Interviewer: The target is a bacterial SnoaL-like domain-containing protein, with this sequence: MTETTTSQTDHPALIASRASQSAASGKRKEEWLNLFAEDGWVEDPVGPSGFDPEGKGHHGREAISKFYDMTIANTDSLEFIIDDQLQCGQEVVNIGRIRTVMAGAQIDAEGVFVYRVNDEGKLQSLRAFWEVERAMKTLVKL

The starting minibinder is: MNEFLERFAALLAEHAGEPDFAEKLRELIAAVRGDPRLRWGPEPGDDPFEYVADPEVYFIANQILSEVRDDPELKAEFSALLQEQLDRAQAQ

Designer: Every structure and binding outcome here comes from computational prediction, not measurement.

Interviewer: The first round makes the replacements V52S and Y58I in the binder. Describe the predicted consequence for binding.

Designer: A steep decline. The binder's Y58, in helix 4, rests against the target's F51, I107, W130, V132 and M136, while its V52 only grazes target M136 and L139. The variant has no reliable bound position. Isoleucine probably cannot cover that hydrophobic patch as a ring does, though either replacement could contribute.

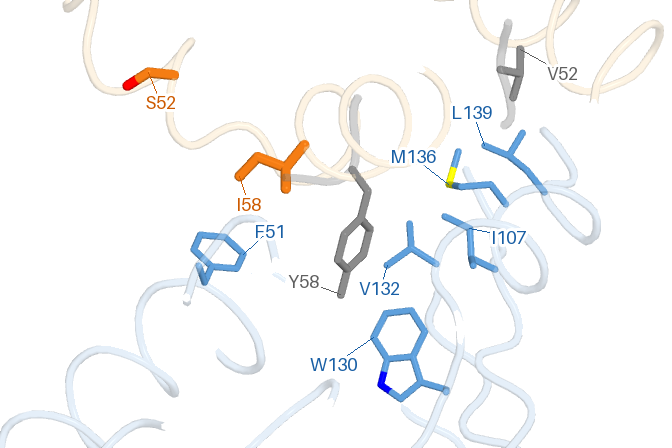
Binder replacements Y58I and V52S, with old side chains gray, new ones orange, and target F51, I107, W130, V132, M136 and L139 blue. Dashes in these pictures mark polar contacts in a single prediction; some don't hold up in repeat predictions, and the text doesn't count them.

Interviewer: Suppose the starting design carries N62L and R69Q. Does it become a poorer binder?

Designer: Yes, a much poorer one in the prediction. Leucine at binder 62 still meets target F51 and M102 but loses asparagine's hydrogen bonds to target N74. Glutamine at binder 69 gives up a salt bridge with target D69. Either polar loss may matter, and neither replacement is kept.

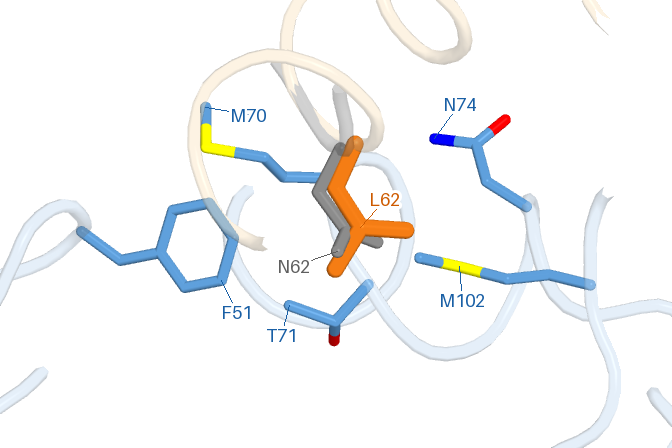
N62L with target F51, M70, T71, N74 and M102.

Interviewer: Tell me whether A53D with R69Q improves affinity.

Designer: No, predicted affinity drops sharply, and no convincing complex forms. The binder's A53 sits in a loop against target M136 and K137. Aspartate may be unwelcome beside the greasy methionine, and glutamine again removes the charge that pairs with target D69.

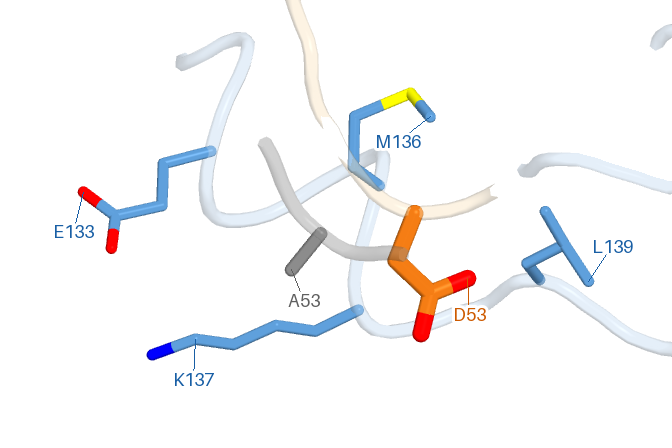
A53D with target E133, M136, K137 and L139.

Interviewer: Comment on whether Y58F with R69Q favours or disfavours binding.

Designer: It disfavours binding in the model. Phenylalanine keeps target F51, W130 and M136 but loses I107 and V132. The binder's Q69 trades the salt bridge for a hydrogen bond to the backbone of target D69. I cannot separate the two effects, and the starting design stays.

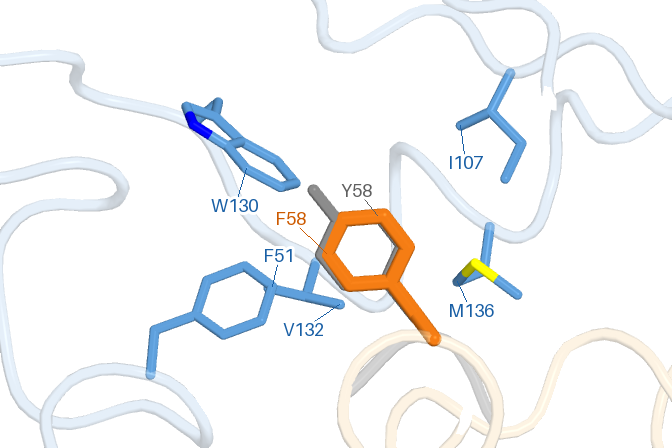
Y58F with target F51, I107, W130, V132 and M136.

Interviewer: Is binding enhanced by D54W with S66V?

Designer: No, predicted binding is greatly diminished, and the binder cannot be placed with confidence. Beforehand, its loop residue D54 only brushes target M136, and its S66 skims target D69, M70 and N74. Such light contacts do not explain the loss.

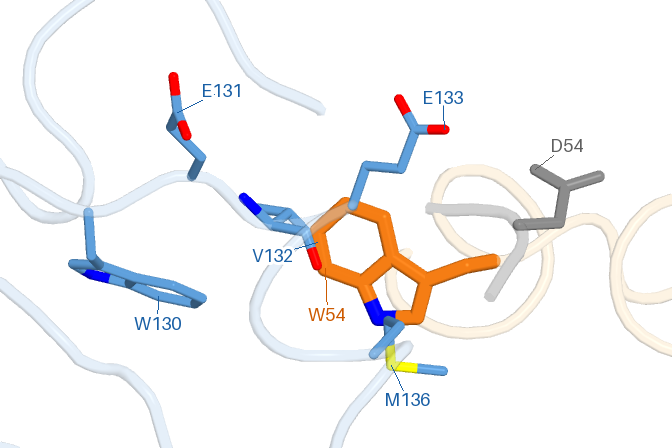
D54W, laid onto the earlier design's pose, with target W130, E131, V132, E133 and M136.

Interviewer: Sum up the consequence of Q63R with L65M.

Designer: A predicted improvement, so both are carried forward. These helix 4 positions keep their partners: binder 63 lies against target M70, and binder 65 against target N74 and M102. The longer, flexible side chains may fit more snugly, but the contacts show no clear cause.

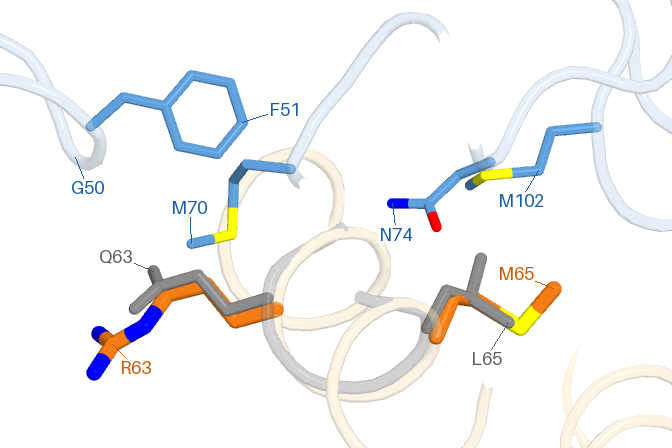
L65M and Q63R with target G50, F51, M70, N74 and M102.

Interviewer: Suppose D54E and F59L are added to that design. Is it a poorer binder?

Designer: Yes, it is predicted to be far poorer, with no dependable docking. The binder's F59 lies across the target's S49, G50 and F51 loop and reaches its V132. Leucine lacks the flat face that likely suits this surface, although the longer acid at binder 54 may share the blame.

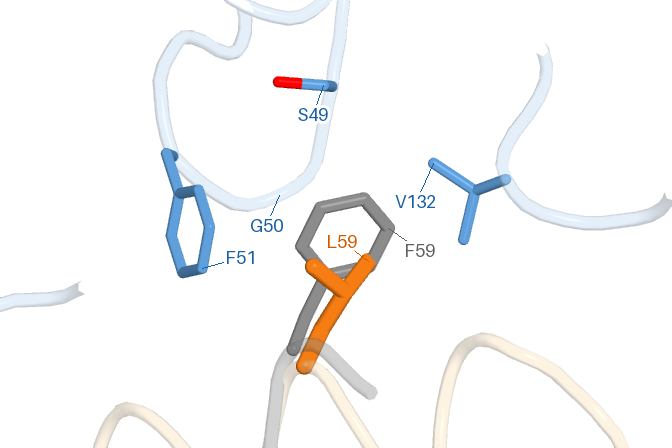
F59L, laid onto the earlier design's pose, with target S49, G50, F51 and V132.

Interviewer: Do N62G and Q90L improve affinity?

Designer: Yes, computed affinity improves, and this becomes the best design so far. Glycine at binder 62 gives up the hydrogen bonds to target N74, but binder R63 now meets target F51, and binder S66 meets target D69. Removing a side chain may let helix 4 settle closer. In helix 5, L90 leans on target K141, which glutamine hardly reaches. Either replacement could supply the gain.

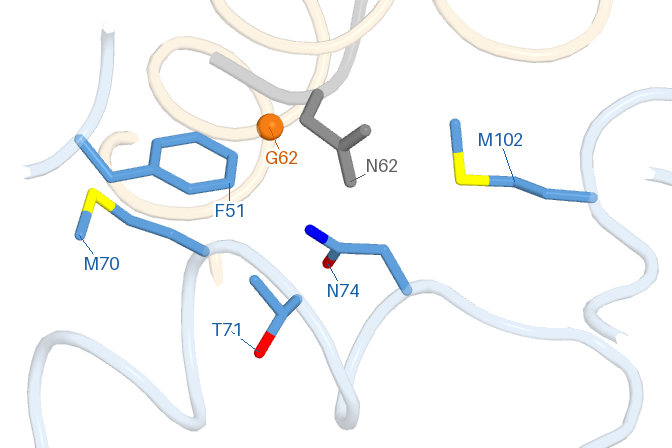
N62G with target F51, M70, T71, N74 and M102.

Interviewer: Does L86E with D87H favour or disfavour binding?

Designer: It strongly disfavours predicted binding, leaving no credible complex. The binder's L86 and D87 both press on target K141, and the aspartate forms a salt bridge with it. That arrangement plausibly serves both the lysine's hydrocarbon stem and its charged tip, and moving the acid to binder 86 does not compensate.

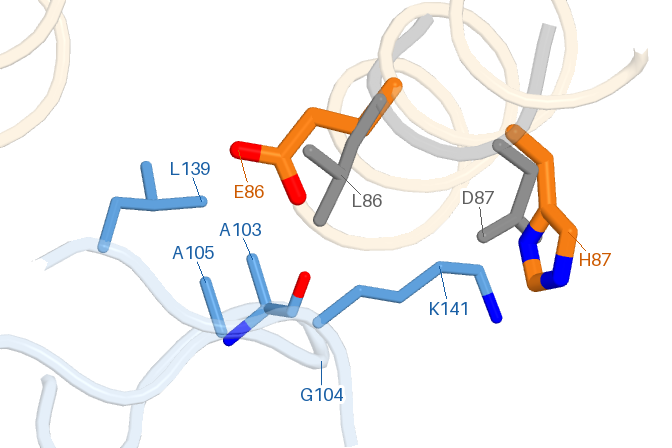
L86E and D87H, laid onto the earlier design's pose, with target A103, G104, A105, L139 and K141.

Interviewer: Is binding enhanced by D54I with Q83S?

Designer: Yes, enhanced in the prediction, and both are kept. The binder's Q83 rests on target A103 and G104. Serine stays against A103 and hydrogen bonds to its backbone and to target K141, so a short hydroxyl seems well suited here. Binder I54 still only grazes target M136, but nearby binder V57 and Y58 regain contact with target M136 and V132, respectively. The credit may be shared.

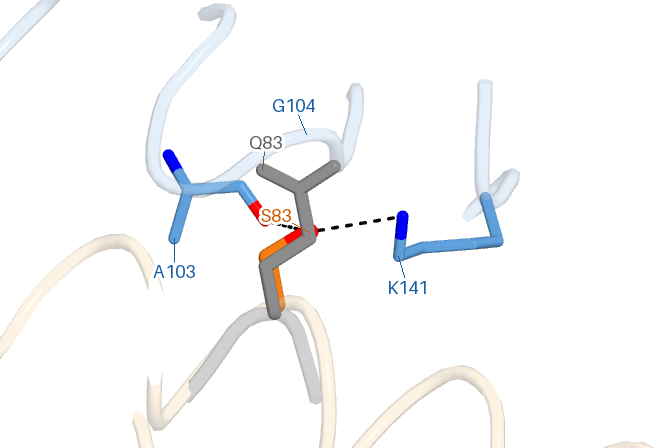
Q83S with target A103, G104 and K141.

Interviewer: Briefly, what is the consequence of M65S with S66K?

Designer: A large predicted decline. Binder M65 lies against target N74 and M102, whereas serine finds no lasting partner. The new lysine leaves target D69 and M70 for the target's N74 and A73 backbone. The binder shifts, and its Y58 loses target F51, suggesting that the original pair helps seat helix 4.

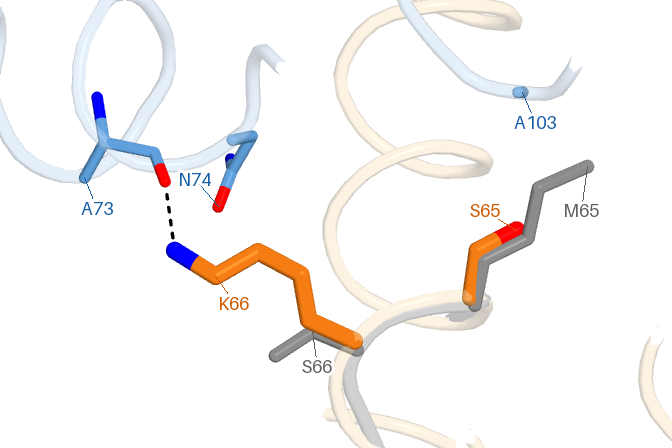
S66K and M65S, with the old binder laid onto the new pose, beside target A73, N74 and A103.

Interviewer: Suppose Y58F and S79T are present. Is the result a poorer binder than the best design so far?

Designer: Yes, a poorer one, as modelled. Phenylalanine holds target F51 and W130 but loses V132, and binder V57 slips off target M136. Threonine in helix 5 makes firmer contact with target A103, yet the pair still loses. The tyrosine hydroxyl may help position the ring.

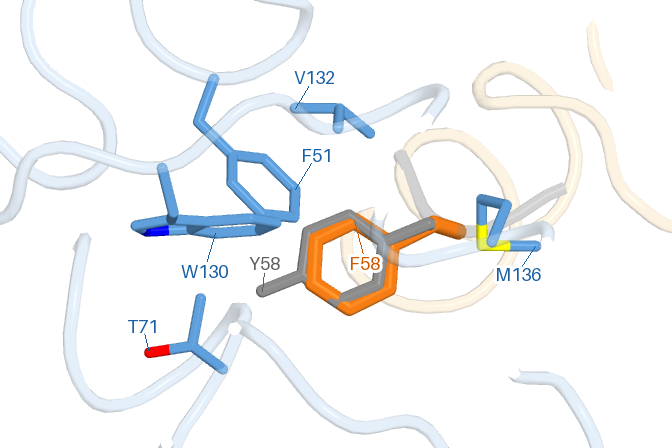
Y58F with target F51, T71, W130, V132 and M136.

Interviewer: Tell me whether S66L with L90I improves affinity.

Designer: No, predicted affinity is about steady, and neither is adopted. Leucine at binder 66 adds the target's K66 to its D69 and M70 contacts, and isoleucine at binder 90 keeps target K141. Losses elsewhere, including binder Y58 against target V132, may offset the added packing.

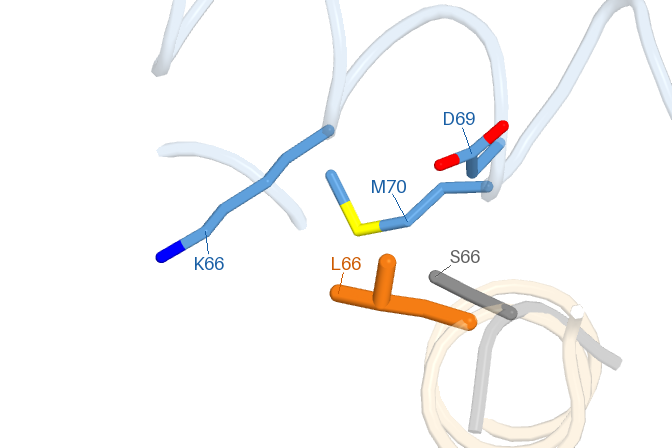
S66L with target K66, D69 and M70.

Interviewer: Comment on whether P55A with Y58F favours binding.

Designer: It disfavours binding in the prediction. Binder P55, at the start of helix 4, sits on target V132 and E133, while alanine meets target M136 instead. The ring at binder 58 leaves target F51, W130 and V132 for M102, I107 and M136. Proline's rigidity may help keep this end of the helix aligned.

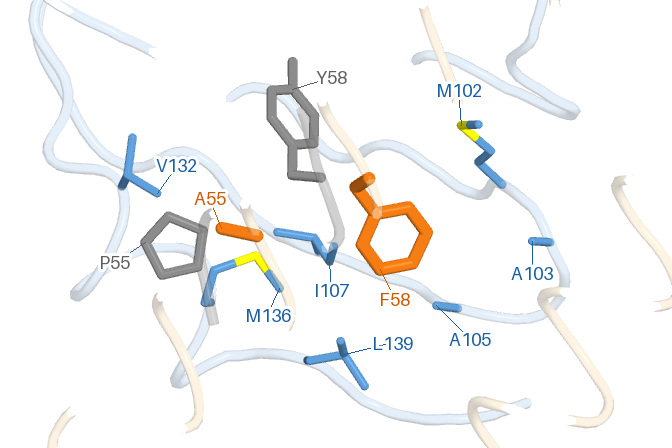
Y58F and P55A with target M102, I107, V132 and M136.

Interviewer: Is binding enhanced by A53Y with S79D?

Designer: No, modelled binding is diminished. Tyrosine extends the binder loop's reach from target M136 to K137 and L139, and aspartate hydrogen bonds to the backbone of target A103. However, binder F49 loses target K137 and L139, and binder V57 loses target M136. The large ring may simply displace its neighbours.

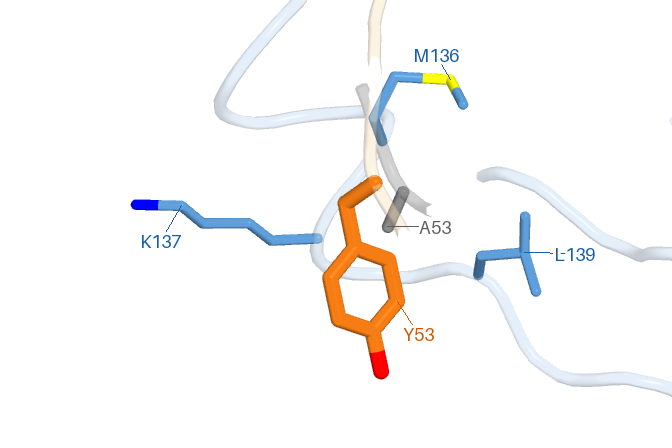
A53Y with target M136, K137 and L139.

Interviewer: Give a short verdict on Y58F with L90V.

Designer: A large decline in predicted binding. Phenylalanine exchanges target V132 for M136, and valine loses leucine's hold on target K141. Binder S83 also loses its hydrogen bond to target A103. Since isoleucine at binder 90 keeps the lysine contact, valine may be too short.

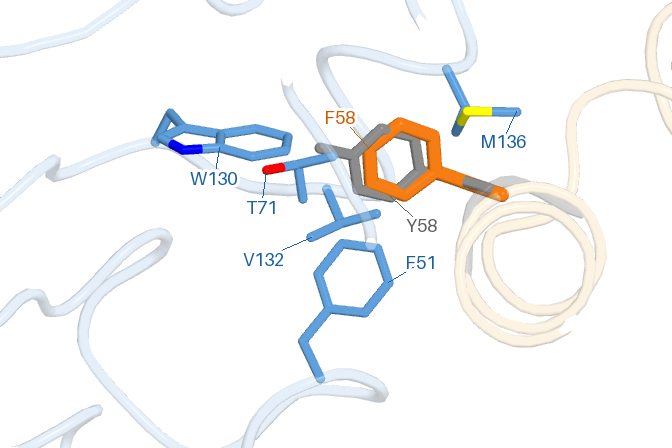
Y58F with target F51, T71, W130, V132 and M136.

Interviewer: Suppose the binder carries E50S and K75H. Does it bind more poorly?

Designer: Yes, far more poorly in the model. Binder K75, in helix 5, hydrogen bonds to target N74 and the backbone of target A73, while histidine scarcely reaches N74. Binder E50 only brushes target K137, and serine makes no stable contact. Losing lysine's reach seems the likelier cause, though it is not isolated.

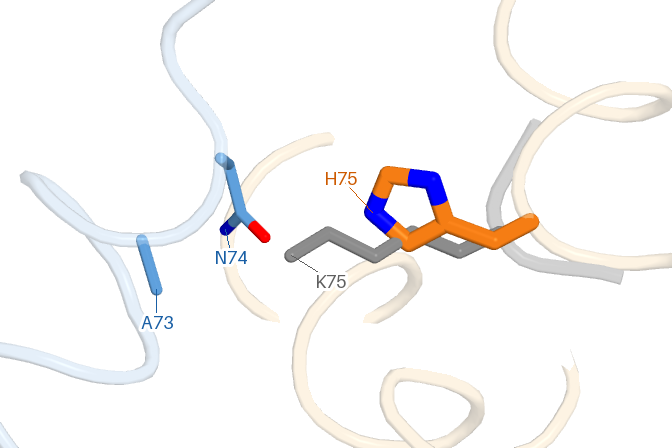
K75H with target A73 and N74.

Interviewer: Does E50Y with Y58K improve affinity?

Designer: No, expected affinity drops steeply, and no trustworthy bound arrangement emerges. Lysine puts a flexible, charged chain where the binder's Y58 meets target F51, W130 and V132, probably a poor match for those nonpolar groups. The effect of tyrosine at the peripheral binder position 50 is unclear.

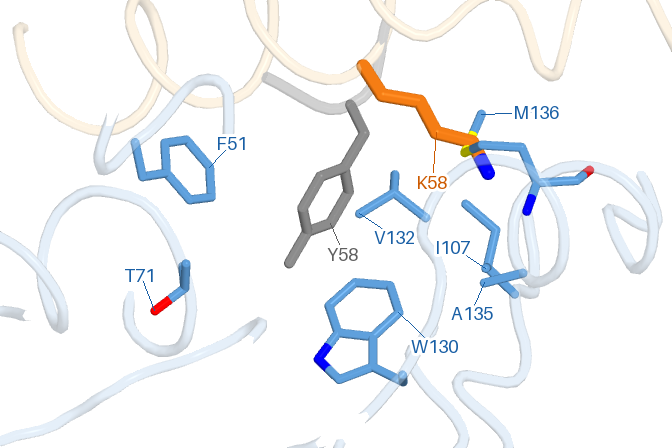
Y58K, laid onto the earlier design's pose, with target F51, I107, W130, V132 and M136.

Interviewer: Does F59I with R69L favour or disfavour binding?

Designer: It disfavours predicted binding, and neither is kept. Isoleucine retains target G50 and F51 but loses S49 and V132, and binder Y58 comes off target F51. Leucine still touches target D69 but cannot form the salt bridge. Both the smaller footprint and the missing charge may count.

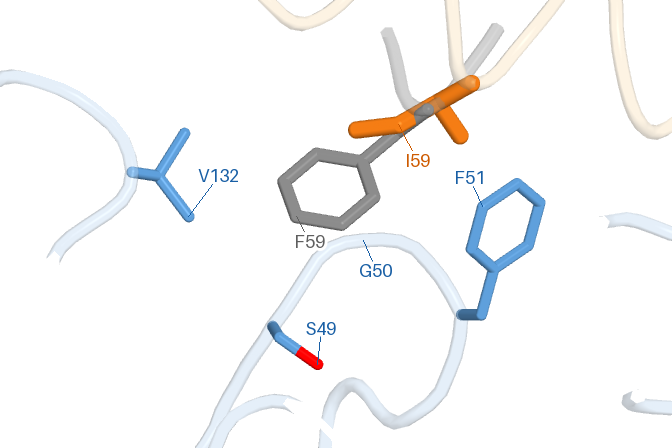
F59I with target S49, G50, F51 and V132.

Interviewer: Which design is the best overall?

Designer: The one from round ten, carrying D54I, N62G, Q63R, L65M, Q83S and Q90L. It is predicted to bind far better than the start, with a confidently modelled interface.

Its sequence is: MNEFLERFAALLAEHAGEPDFAEKLRELIAAVRGDPRLRWGPEPGDDPFEYVAIPEVYFIAGRIMSEVRDDPELKAEFSALLSEQLDRALAQ

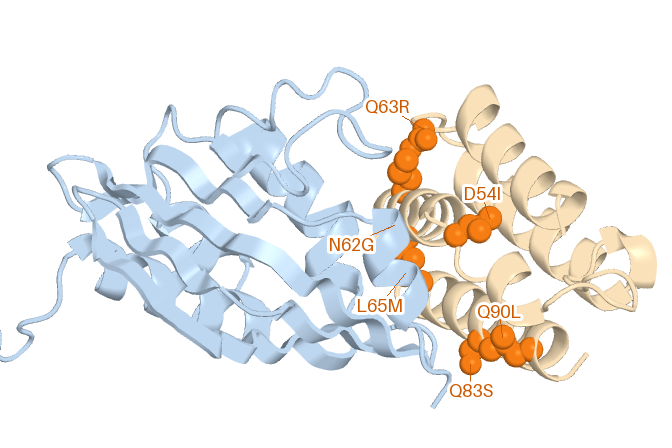
The whole final complex, with the target pale blue, the binder pale orange, and side chains that differ from the start as orange spheres.

Interviewer: What does this target want from a binder?

Designer: The replacements come in pairs, so preferences at single positions are inferences. On binder helix 4, the predictions favor tyrosine at 58 against target F51, W130 and V132, and phenylalanine at 59 across the target's S49 to F51 loop. Around them, they favor a small alanine at binder 53, proline at 55, glycine at 62, and long side chains at 63 and 65, the latter reaching target N74 and M102.

They also favor matched polar partners: binder R69 with target D69, binder K75 with target A73 and N74, and binder S83 with target A103 and K141. That target lysine appears best served by the binder's acidic D87 together with its nonpolar L86 and L90.

The predictions argue against replacing either of the binder's central aromatics, even Y58 with phenylalanine, against removing the salt bridges, and against shortening binder 65 or 90. Extra bulk, as at binder 53 or 66, brings no predicted gain when contacts elsewhere are lost along with it.